The target was a DUF2218 domain-containing protein from Cellvibrionaceae.

Target sequence: MQTWTSRAAVELPAPARTLRRLCKHFSHKVRAQWQETTGEVDFGIGVCEFHAEAGILHCLCRARSETDLQDIEETIERHLGPMSGLTGAPPTPRWQR

Starting minibinder sequence: MKLSREERFEILMKKVQKVFKEWYKEFLKKGKKSRKEWWNFYGEIEKIAKDIVDDELEEEEEQ

Modelled complex:
Amino acid sequence: MQTWTSRAAVELPAPARTLRRLCKHFSHKVRAQWQETTGEVDFGIGVCEFHAEAGILHCLCRARSETDLQDIEETIERHLGPMSGLTGAPPTPRWQR
Amino acid sequence: MKLSREERFEILMKKVQKVFKEWYKEFLKKGKKSRKEWWNFYGEIEKIAKDIVDDELEEEEEQ
């Protein structure tokens, strides 16, 4: 079975808070777990793991197809702005595969 | 401190407007949307806004 993966490091002022908000929000529809600096969301079509460190939110996503991986990436991208509370342009992850 | 229902509603509506502004241009990039697609769009905005506001208010109560 082939697994497609991608990862991004996003500069944020409060990465642990953003992580919590993302995981908590998604937990209303899918399985999600989180601690203070780590989190995981299982979208069914794939999984994204989060890790927060000073000023940076790391995202590691995997899926069974490139199309599913792209869907997860776009979902995360759409949510980062609102969940981070930034006043400027929303952060755009630079996904590396 | 406990906020009135009206104060909570005002905070929520401001957040809804902010999320709408962030998502509106991308939502329309692929052309016209059906009535159902608009309904779903507003529903998603309300859900994320409510979750963010609830989290923000919980943080303030812990301070």

All structures and effects on binding described here came from computation, not from measurement.

The first round made V19M+I52W in the starting design. Val19, on the binder's first helix, rested against the target's Pro82, and Ile52, on the second helix, lay against Pro82 and Met83. The pair was computed to be strongly unfavorable. The variant could not be placed on the target with confidence. Both substitutions added bulk around the same proline, so crowding was a plausible cause, though neither could be blamed individually.

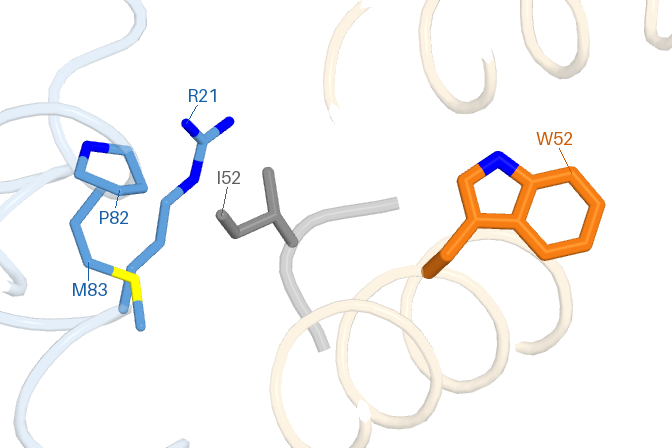
The binder's I52W substitution, with the old side chain in gray, the new one in orange, and target residues Arg21, Pro82 and Met83 in blue. Dashes in these pictures mark polar contacts in a single prediction; the discussion ignores those that don't recur across predictions.

Round two tried D51I on the second helix, where Asp51 had hydrogen-bonded to the target's His25 and His28. This was computed to be unfavorable, and no reliable binding mode emerged. An isoleucine side chain cannot form hydrogen bonds, so it probably left the histidines without their polar partner.

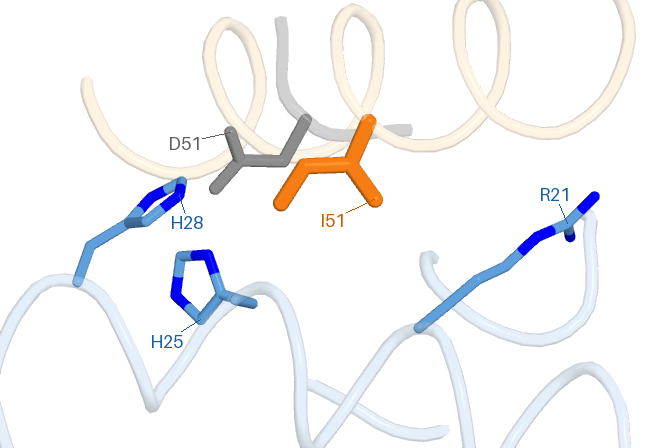
D51I on the binder, beside the target's Arg21, His25 and His28.

Next came E59I, near the end of the same helix. Glu59 had leaned on the target's Arg17 and formed salt bridges with Arg20 and Arg21. The computed effect was strongly unfavorable, and the binder's position became uncertain. This cluster of arginines apparently needed a negative charge opposite it, which a hydrocarbon side chain could not supply.

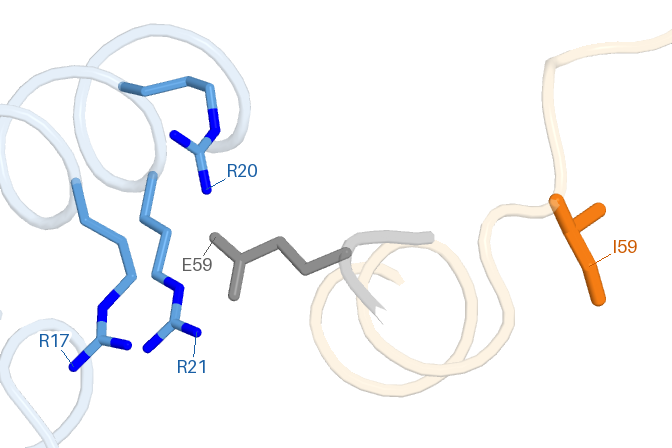
E59I on the binder, with target residues Arg17, Arg20 and Arg21.

Round four combined V19S+F41Y. The binder's Val19 touched the target's Pro82, while Phe41, on the second helix, had no consistent partner. Together they were computed to be favorable, and the variant became the current lead. Ser19 still met Pro82, and Tyr41 now lay against the target's Arg78. The binder also shifted, losing the hydrogen bond from its Trp23 to the Arg78 backbone and the contact between its Glu59 and the target's Arg17. A smaller residue at 19 may have let it settle differently, or the tyrosine may have suited the arginine; the two effects could not be separated.

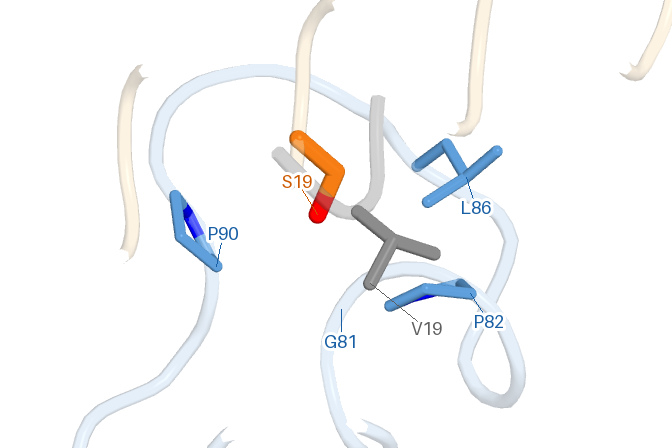
V19S on the binder, among the target's Gly81, Pro82, Leu86 and Pro90.

In round five, K30H replaced a first-helix lysine that formed a salt bridge with the target's Glu77. Relative to the current lead, the substitution was computed to be unfavorable. His30 touched Glu77 and hydrogen-bonded to it. Elsewhere, the binder's Trp23 picked up the target's Gly81, while Ile52 came away from Pro82. A mostly neutral histidine was probably a poorer partner for the carboxylate than a charged lysine.

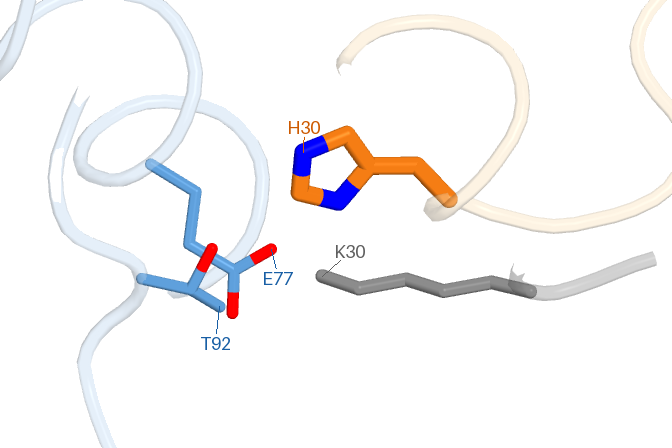
K30H on the binder, near target residues Glu77 and Thr92.

Round six introduced E26H+D55V. The binder's Glu26, on the first helix, only grazed the target's Thr92. Asp55, on the second, lay against the target's Arg21 and made salt bridges with Arg20, Arg21 and Lys24. The combination was computed to be highly unfavorable, and no dependable model of the complex resulted. Removing an acid from the middle of that basic patch seemed the likelier cause, although D55V was never tested alone.

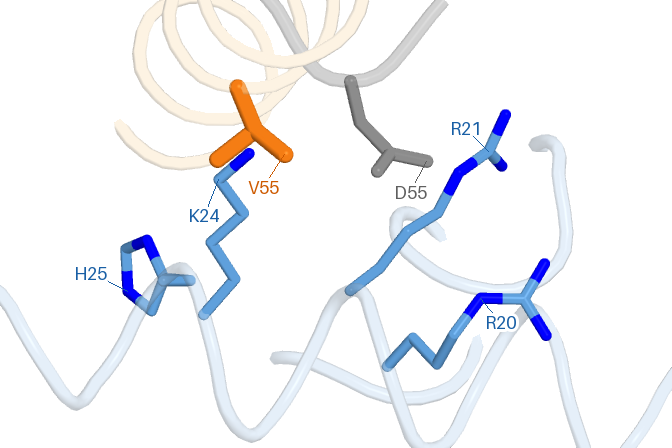
D55V on the binder, facing the target's Arg20, Arg21, Lys24 and His25.

D51E, in round seven, lengthened the binder's Asp51 by one methylene. In the current lead, this aspartate hydrogen-bonded to the target's His25 and His28 and also pressed against His25. Although the charge was conserved, the change was computed to be strongly unfavorable. Glu51 held on to His25 but lost His28. The binder also lost the salt bridge from its Glu44 to Arg78, and the packing of its Ile52 against Pro82 and its Asp55 against Arg21. The site seemed to require the short reach of aspartate as well as its polarity.

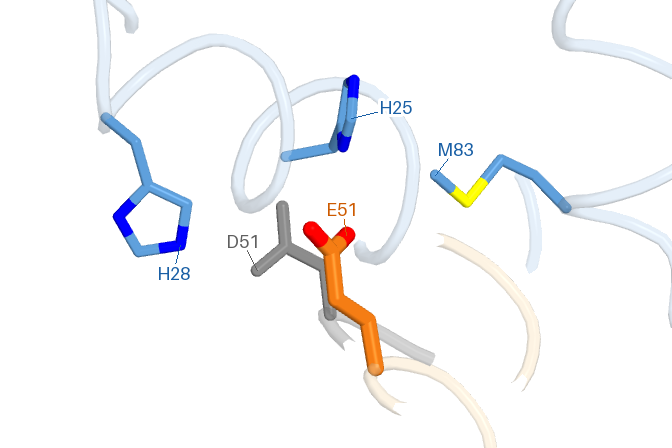
D51E on the binder, with the target's His25, His28 and Met83.

Round eight tested E58L at a second-helix glutamate that formed a salt bridge with the target's Lys24. A large unfavorable effect was computed. Leu58 hardly reached Lys24, and the binder's Asp55 no longer lay against Arg21. A close approach between the binder's Lys47 and the target's Lys29 also disappeared, but any relief was apparently outweighed by losing the salt bridge.

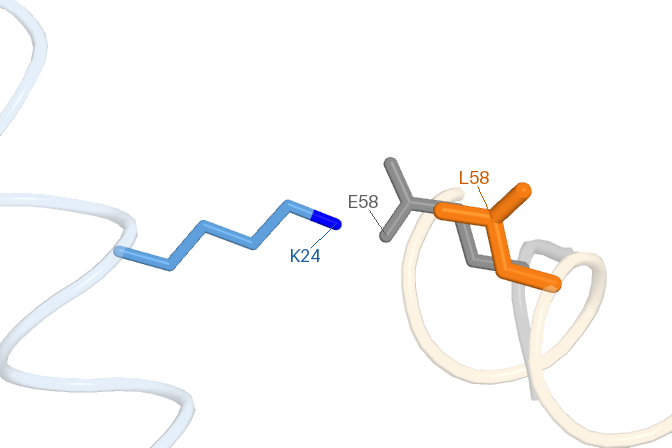
E58L on the binder, opposite the target's Lys24.

The ninth round made I52E, at the binder isoleucine that covered the target's Pro82 and Met83. It was computed to be strongly unfavorable, leaving no trustworthy placement for the binder. Proline and methionine offer a nonpolar surface, and a carboxylate pressed against them would probably shed water with little in return.

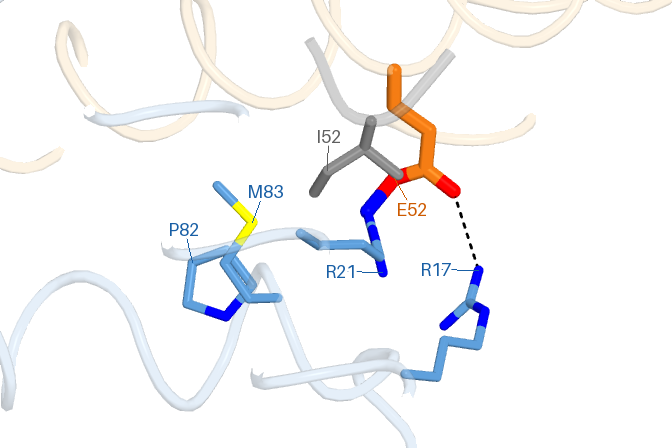
I52E on the binder, with target residues Arg17, Arg21, Pro82 and Met83.

Round ten brought K47Q. Lys47, on the binder's second helix, sat close to another positive charge, the target's Lys29. This substitution was computed to be strongly favorable, and it joined V19S+F41Y in the current lead. Gln47 settled against the target's His25. On the binder's first helix, Lys15 reached the target's Thr87, Ser19 hydrogen-bonded to the Leu86 backbone, and Glu22 met Gly88; on the second, Ile48 and Ile52 drew away from Pro82. Relief of charge repulsion was the simplest explanation for the predicted gain.

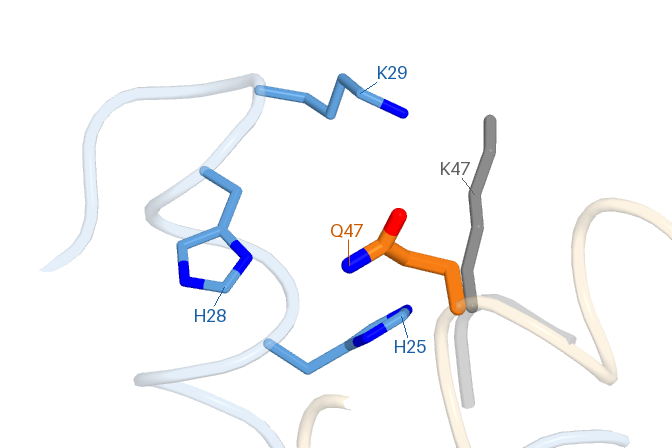
K47Q on the binder, beside the target's His25, His28 and Lys29.

Round eleven paired W23Y+I48A, one on each binder helix. Trp23 had lain across the target's Glu77, Arg78 and Pro90, and Ile48 against its His25, His79 and Met83. The computed outcome was highly unfavorable. Tyr23 retained only Arg78, and Ala48 scarcely reached the isoleucine's former partners. The binder's Ser19, Glu22 and Glu26 also lost touch with Pro82, Gly88 and Pro90, respectively. The smaller side chains probably left the interface underfilled, though the share due to each was unknown.

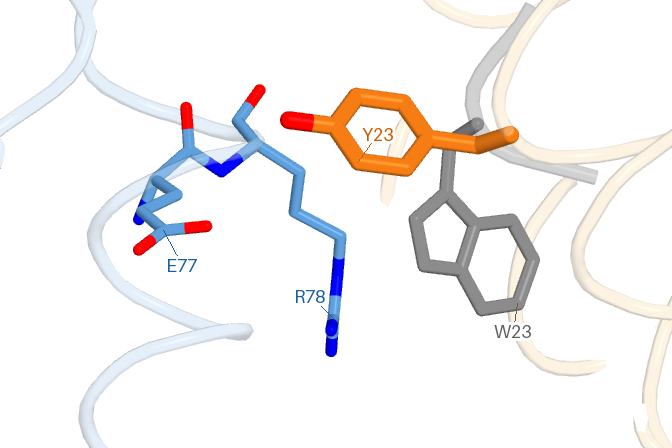
W23Y on the binder, next to the target's Glu77 and Arg78.

In round twelve the substitutions were K32L+E58Y. Lys32, in the loop between the binder's helices, just brushed the target's Glu74, while Glu58 made its salt bridge with the target's Lys24. These were computed to be strongly unfavorable. Leu32 only skimmed the target's Gln70 and Glu74, and Tyr58 found no lasting partner. The binder's Ile52 and Glu59 regained Pro82 and Arg17, but its first helix lost contacts with Leu86, Gly88 and Pro90. Given the result for E58L, the missing salt bridge was the main suspect.

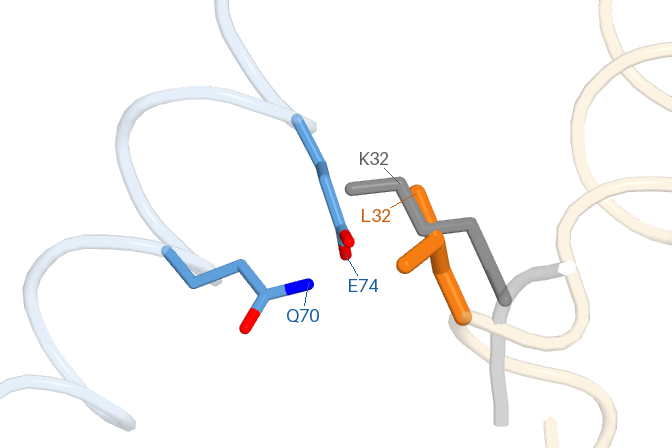
K32L on the binder, near target residues Gln70 and Glu74.

Round thirteen tried S19W+E59Y. The binder's Ser19 touched the target's Pro82 and hydrogen-bonded to the backbone of Leu86, and Glu59 lay along the target's Arg20 in a salt bridge. The pair was computed to be unfavorable. Trp19 spread over the target's Gly81, Pro82, Ala89, Pro90 and Pro91, and Tyr59 leaned on Arg17. Other binder residues rearranged: Asp55 gained a salt bridge to Arg17 and Ile52 recovered Pro82, while Lys15 lost Thr87 and Glu26 lost Pro90. The broad tryptophan contact may have failed to repay the lost polar interactions, or may itself have displaced its neighbors.

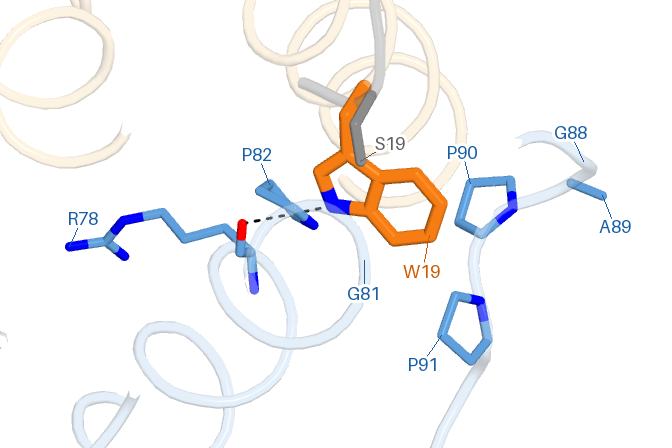
S19W on the binder, with the target's Arg78, Gly81, Pro82 and Gly88 through Pro91.

F27Q followed in round fourteen, at a first-helix phenylalanine that rested on the target's Glu74. The change was computed to be favorable and was carried forward in the current lead. Gln27 made only glancing contact with Glu74, but Lys33 in the binder's loop now formed a salt bridge with that glutamate. The contacts of the binder's Lys15, Ser19 and Glu22 with Thr87, Leu86 and Gly88 were lost. Removing a nonpolar ring from beside the carboxylate may have opened it to a better-matched partner.

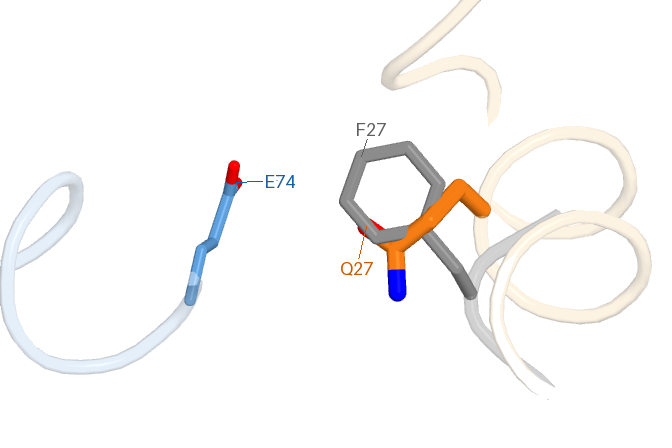
F27Q on the binder, beside the target's Glu74.

Round fifteen made E10K, reversing a charge early in the binder's first helix, where Glu10 had no persistent contact with the target. Its effect was computed to be essentially neutral, and it was not kept. Lys10 likewise stayed clear of the target, although the binder's Lys15 and Glu59 gained packing against Thr87 and Arg20. The position was probably too far from the interface for its charge to matter.

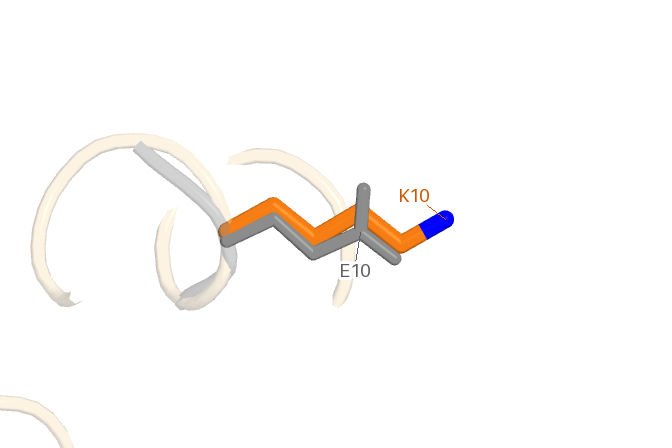
E10K on the binder, with no target residue near enough to be drawn.

In round sixteen, W23E replaced the binder tryptophan that lay over the target's Glu77 and Arg78. This was computed to be strongly unfavorable. Glu23 made no stable contact, even with the arginine, and the binder's Ser19 lost Pro82. New packing of its Asp51 against His25 and its Glu59 against Arg20 did not compensate. The site appeared to depend on a broad ring covering the target's side chains, which a flexible acid could not imitate.

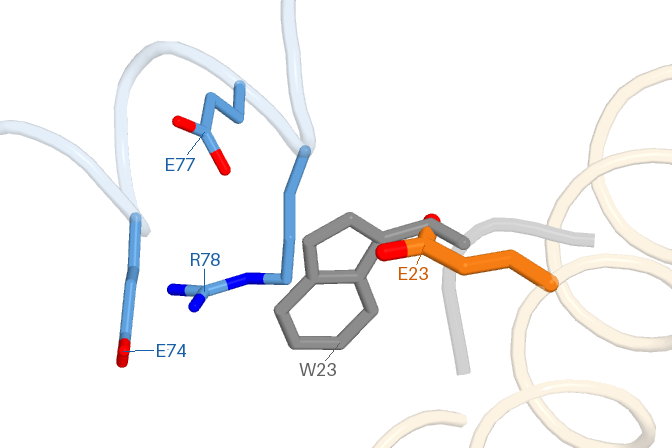
W23E on the binder, with target residues Glu74, Glu77 and Arg78.

Round seventeen combined Y41H+I52K on the binder's second helix. Tyr41 had contacted the target's Arg78, and Ile52 its Pro82 and Met83. An unfavorable effect was computed for the pair. His41 stayed on Arg78, while Lys52 traded nonpolar packing for a hydrogen bond to the Pro82 backbone. The binder's Trp23 and Glu59 gained polar links to Glu77 and Arg17, but its Phe20 left Pro82, and its Lys33 and Asp55 lost their salt bridges to Glu74 and Arg20. Losing the isoleucine's packing was a plausible cause, though Y41H may have contributed.

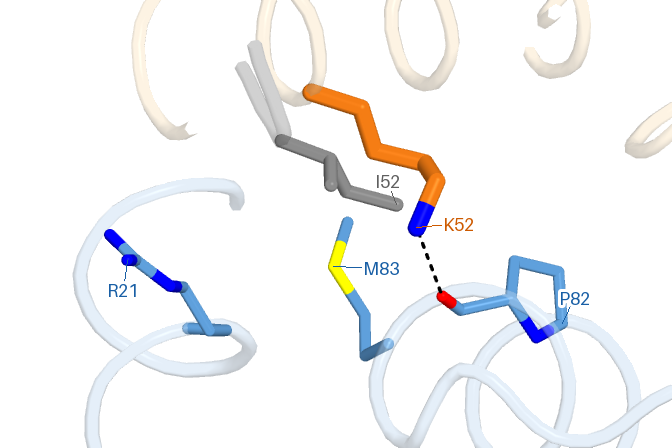
I52K on the binder, beside the target's Arg21, Pro82 and Met83.

Round eighteen tested I52E+E59P. The binder's Ile52 sat on the target's Pro82 and Met83, and Glu59 formed salt bridges with the target's Arg20 and Arg21. The result was computed to be highly unfavorable. The binder moved, with Glu52 forming a salt bridge to Arg21 and Pro59 making no sustained contact. Its first helix gained contacts with the target's Leu86, Thr87 and Gly88, but its Gln47 left His25, and its Asp55 lost the bridge to Arg20 and the packing against Arg21. The new ion pair apparently could not replace what was removed, and proline may also have frayed the helix end.

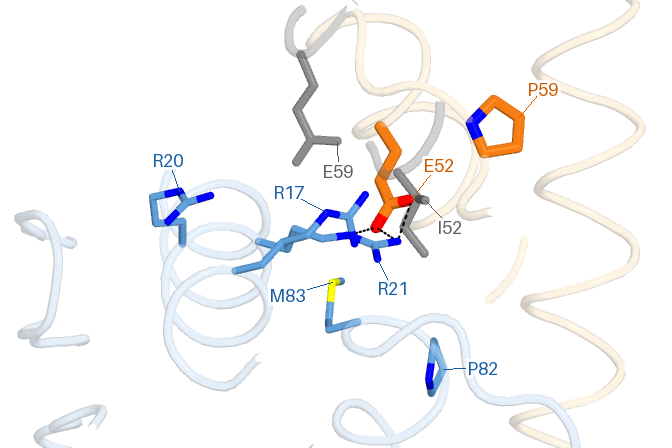
I52E+E59P on the binder, with the target's Arg17, Arg20, Arg21, Pro82 and Met83.

Round nineteen made Q47H, where the binder's Gln47 rested against the target's His25. It was computed to make little difference, so the glutamine stayed. His47 only brushed the target's His25 and Lys29, and the binder's Glu59 gained a salt bridge with Arg17. That a mostly neutral histidine did about as well with so little contact suggested that the earlier gain here came mainly from removing the lysine's charge.

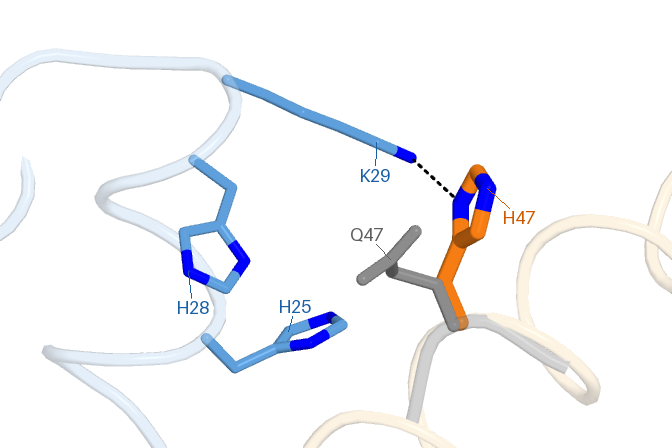
Q47H on the binder, near the target's His25, His28 and Lys29.

The best design overall was the one from round fourteen, carrying V19S+F27Q+F41Y+K47Q. Against the starting design, these substitutions were computed to be strongly favorable, and the interface was predicted with confidence.

Final sequence: MKLSREERFEILMKKVQKSFKEWYKEQLKKGKKSRKEWWNYYGEIEQIAKDIVDDELEEEEEQ

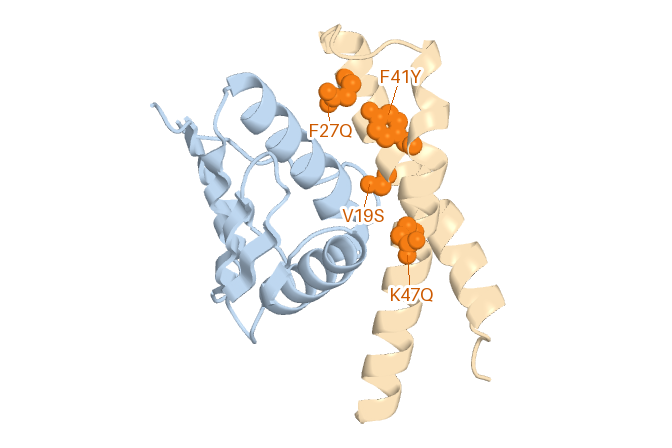
The whole final complex, with the target in pale blue, the binder in pale orange, and the side chains that differ from the start as orange spheres.

Taken together, the predictions favored a binder that set acids against the target's basic patch of Arg20, Arg21 and Lys24. The binder's Asp55, Glu58 and Glu59 did this, and every variant that removed one was computed to be unfavorable. Next to them, the target's His25 and His28 were best served by aspartate at binder position 51, where even glutamate was a poor replacement.

In the middle of the interface, the predictions favored well-fitted nonpolar side chains: the binder's Trp23 over Glu77 and Arg78, its Ile48 against His25, His79 and Met83, and its Ile52 on Pro82 and Met83. Variants that shrank, enlarged or charged these residues all fared worse, although only W23E and I52E were tested alone. Serine at 19 and tyrosine at 41 were favored as a pair. The binder's Val16 and Phe20 also met Pro82, its Glu22 met Pro90, and its Glu44 engaged Arg78 and His79, but these positions were never varied.

Around the edges, the predictions favored matching the local charge. That meant binder lysines at 30 and 33 toward the target's Glu77 and Glu74, glutamine over phenylalanine at 27, and a neutral polar residue at 47. They argued against putting a positive charge beside the target's Lys29, and against trading an established salt bridge for extra nonpolar contact.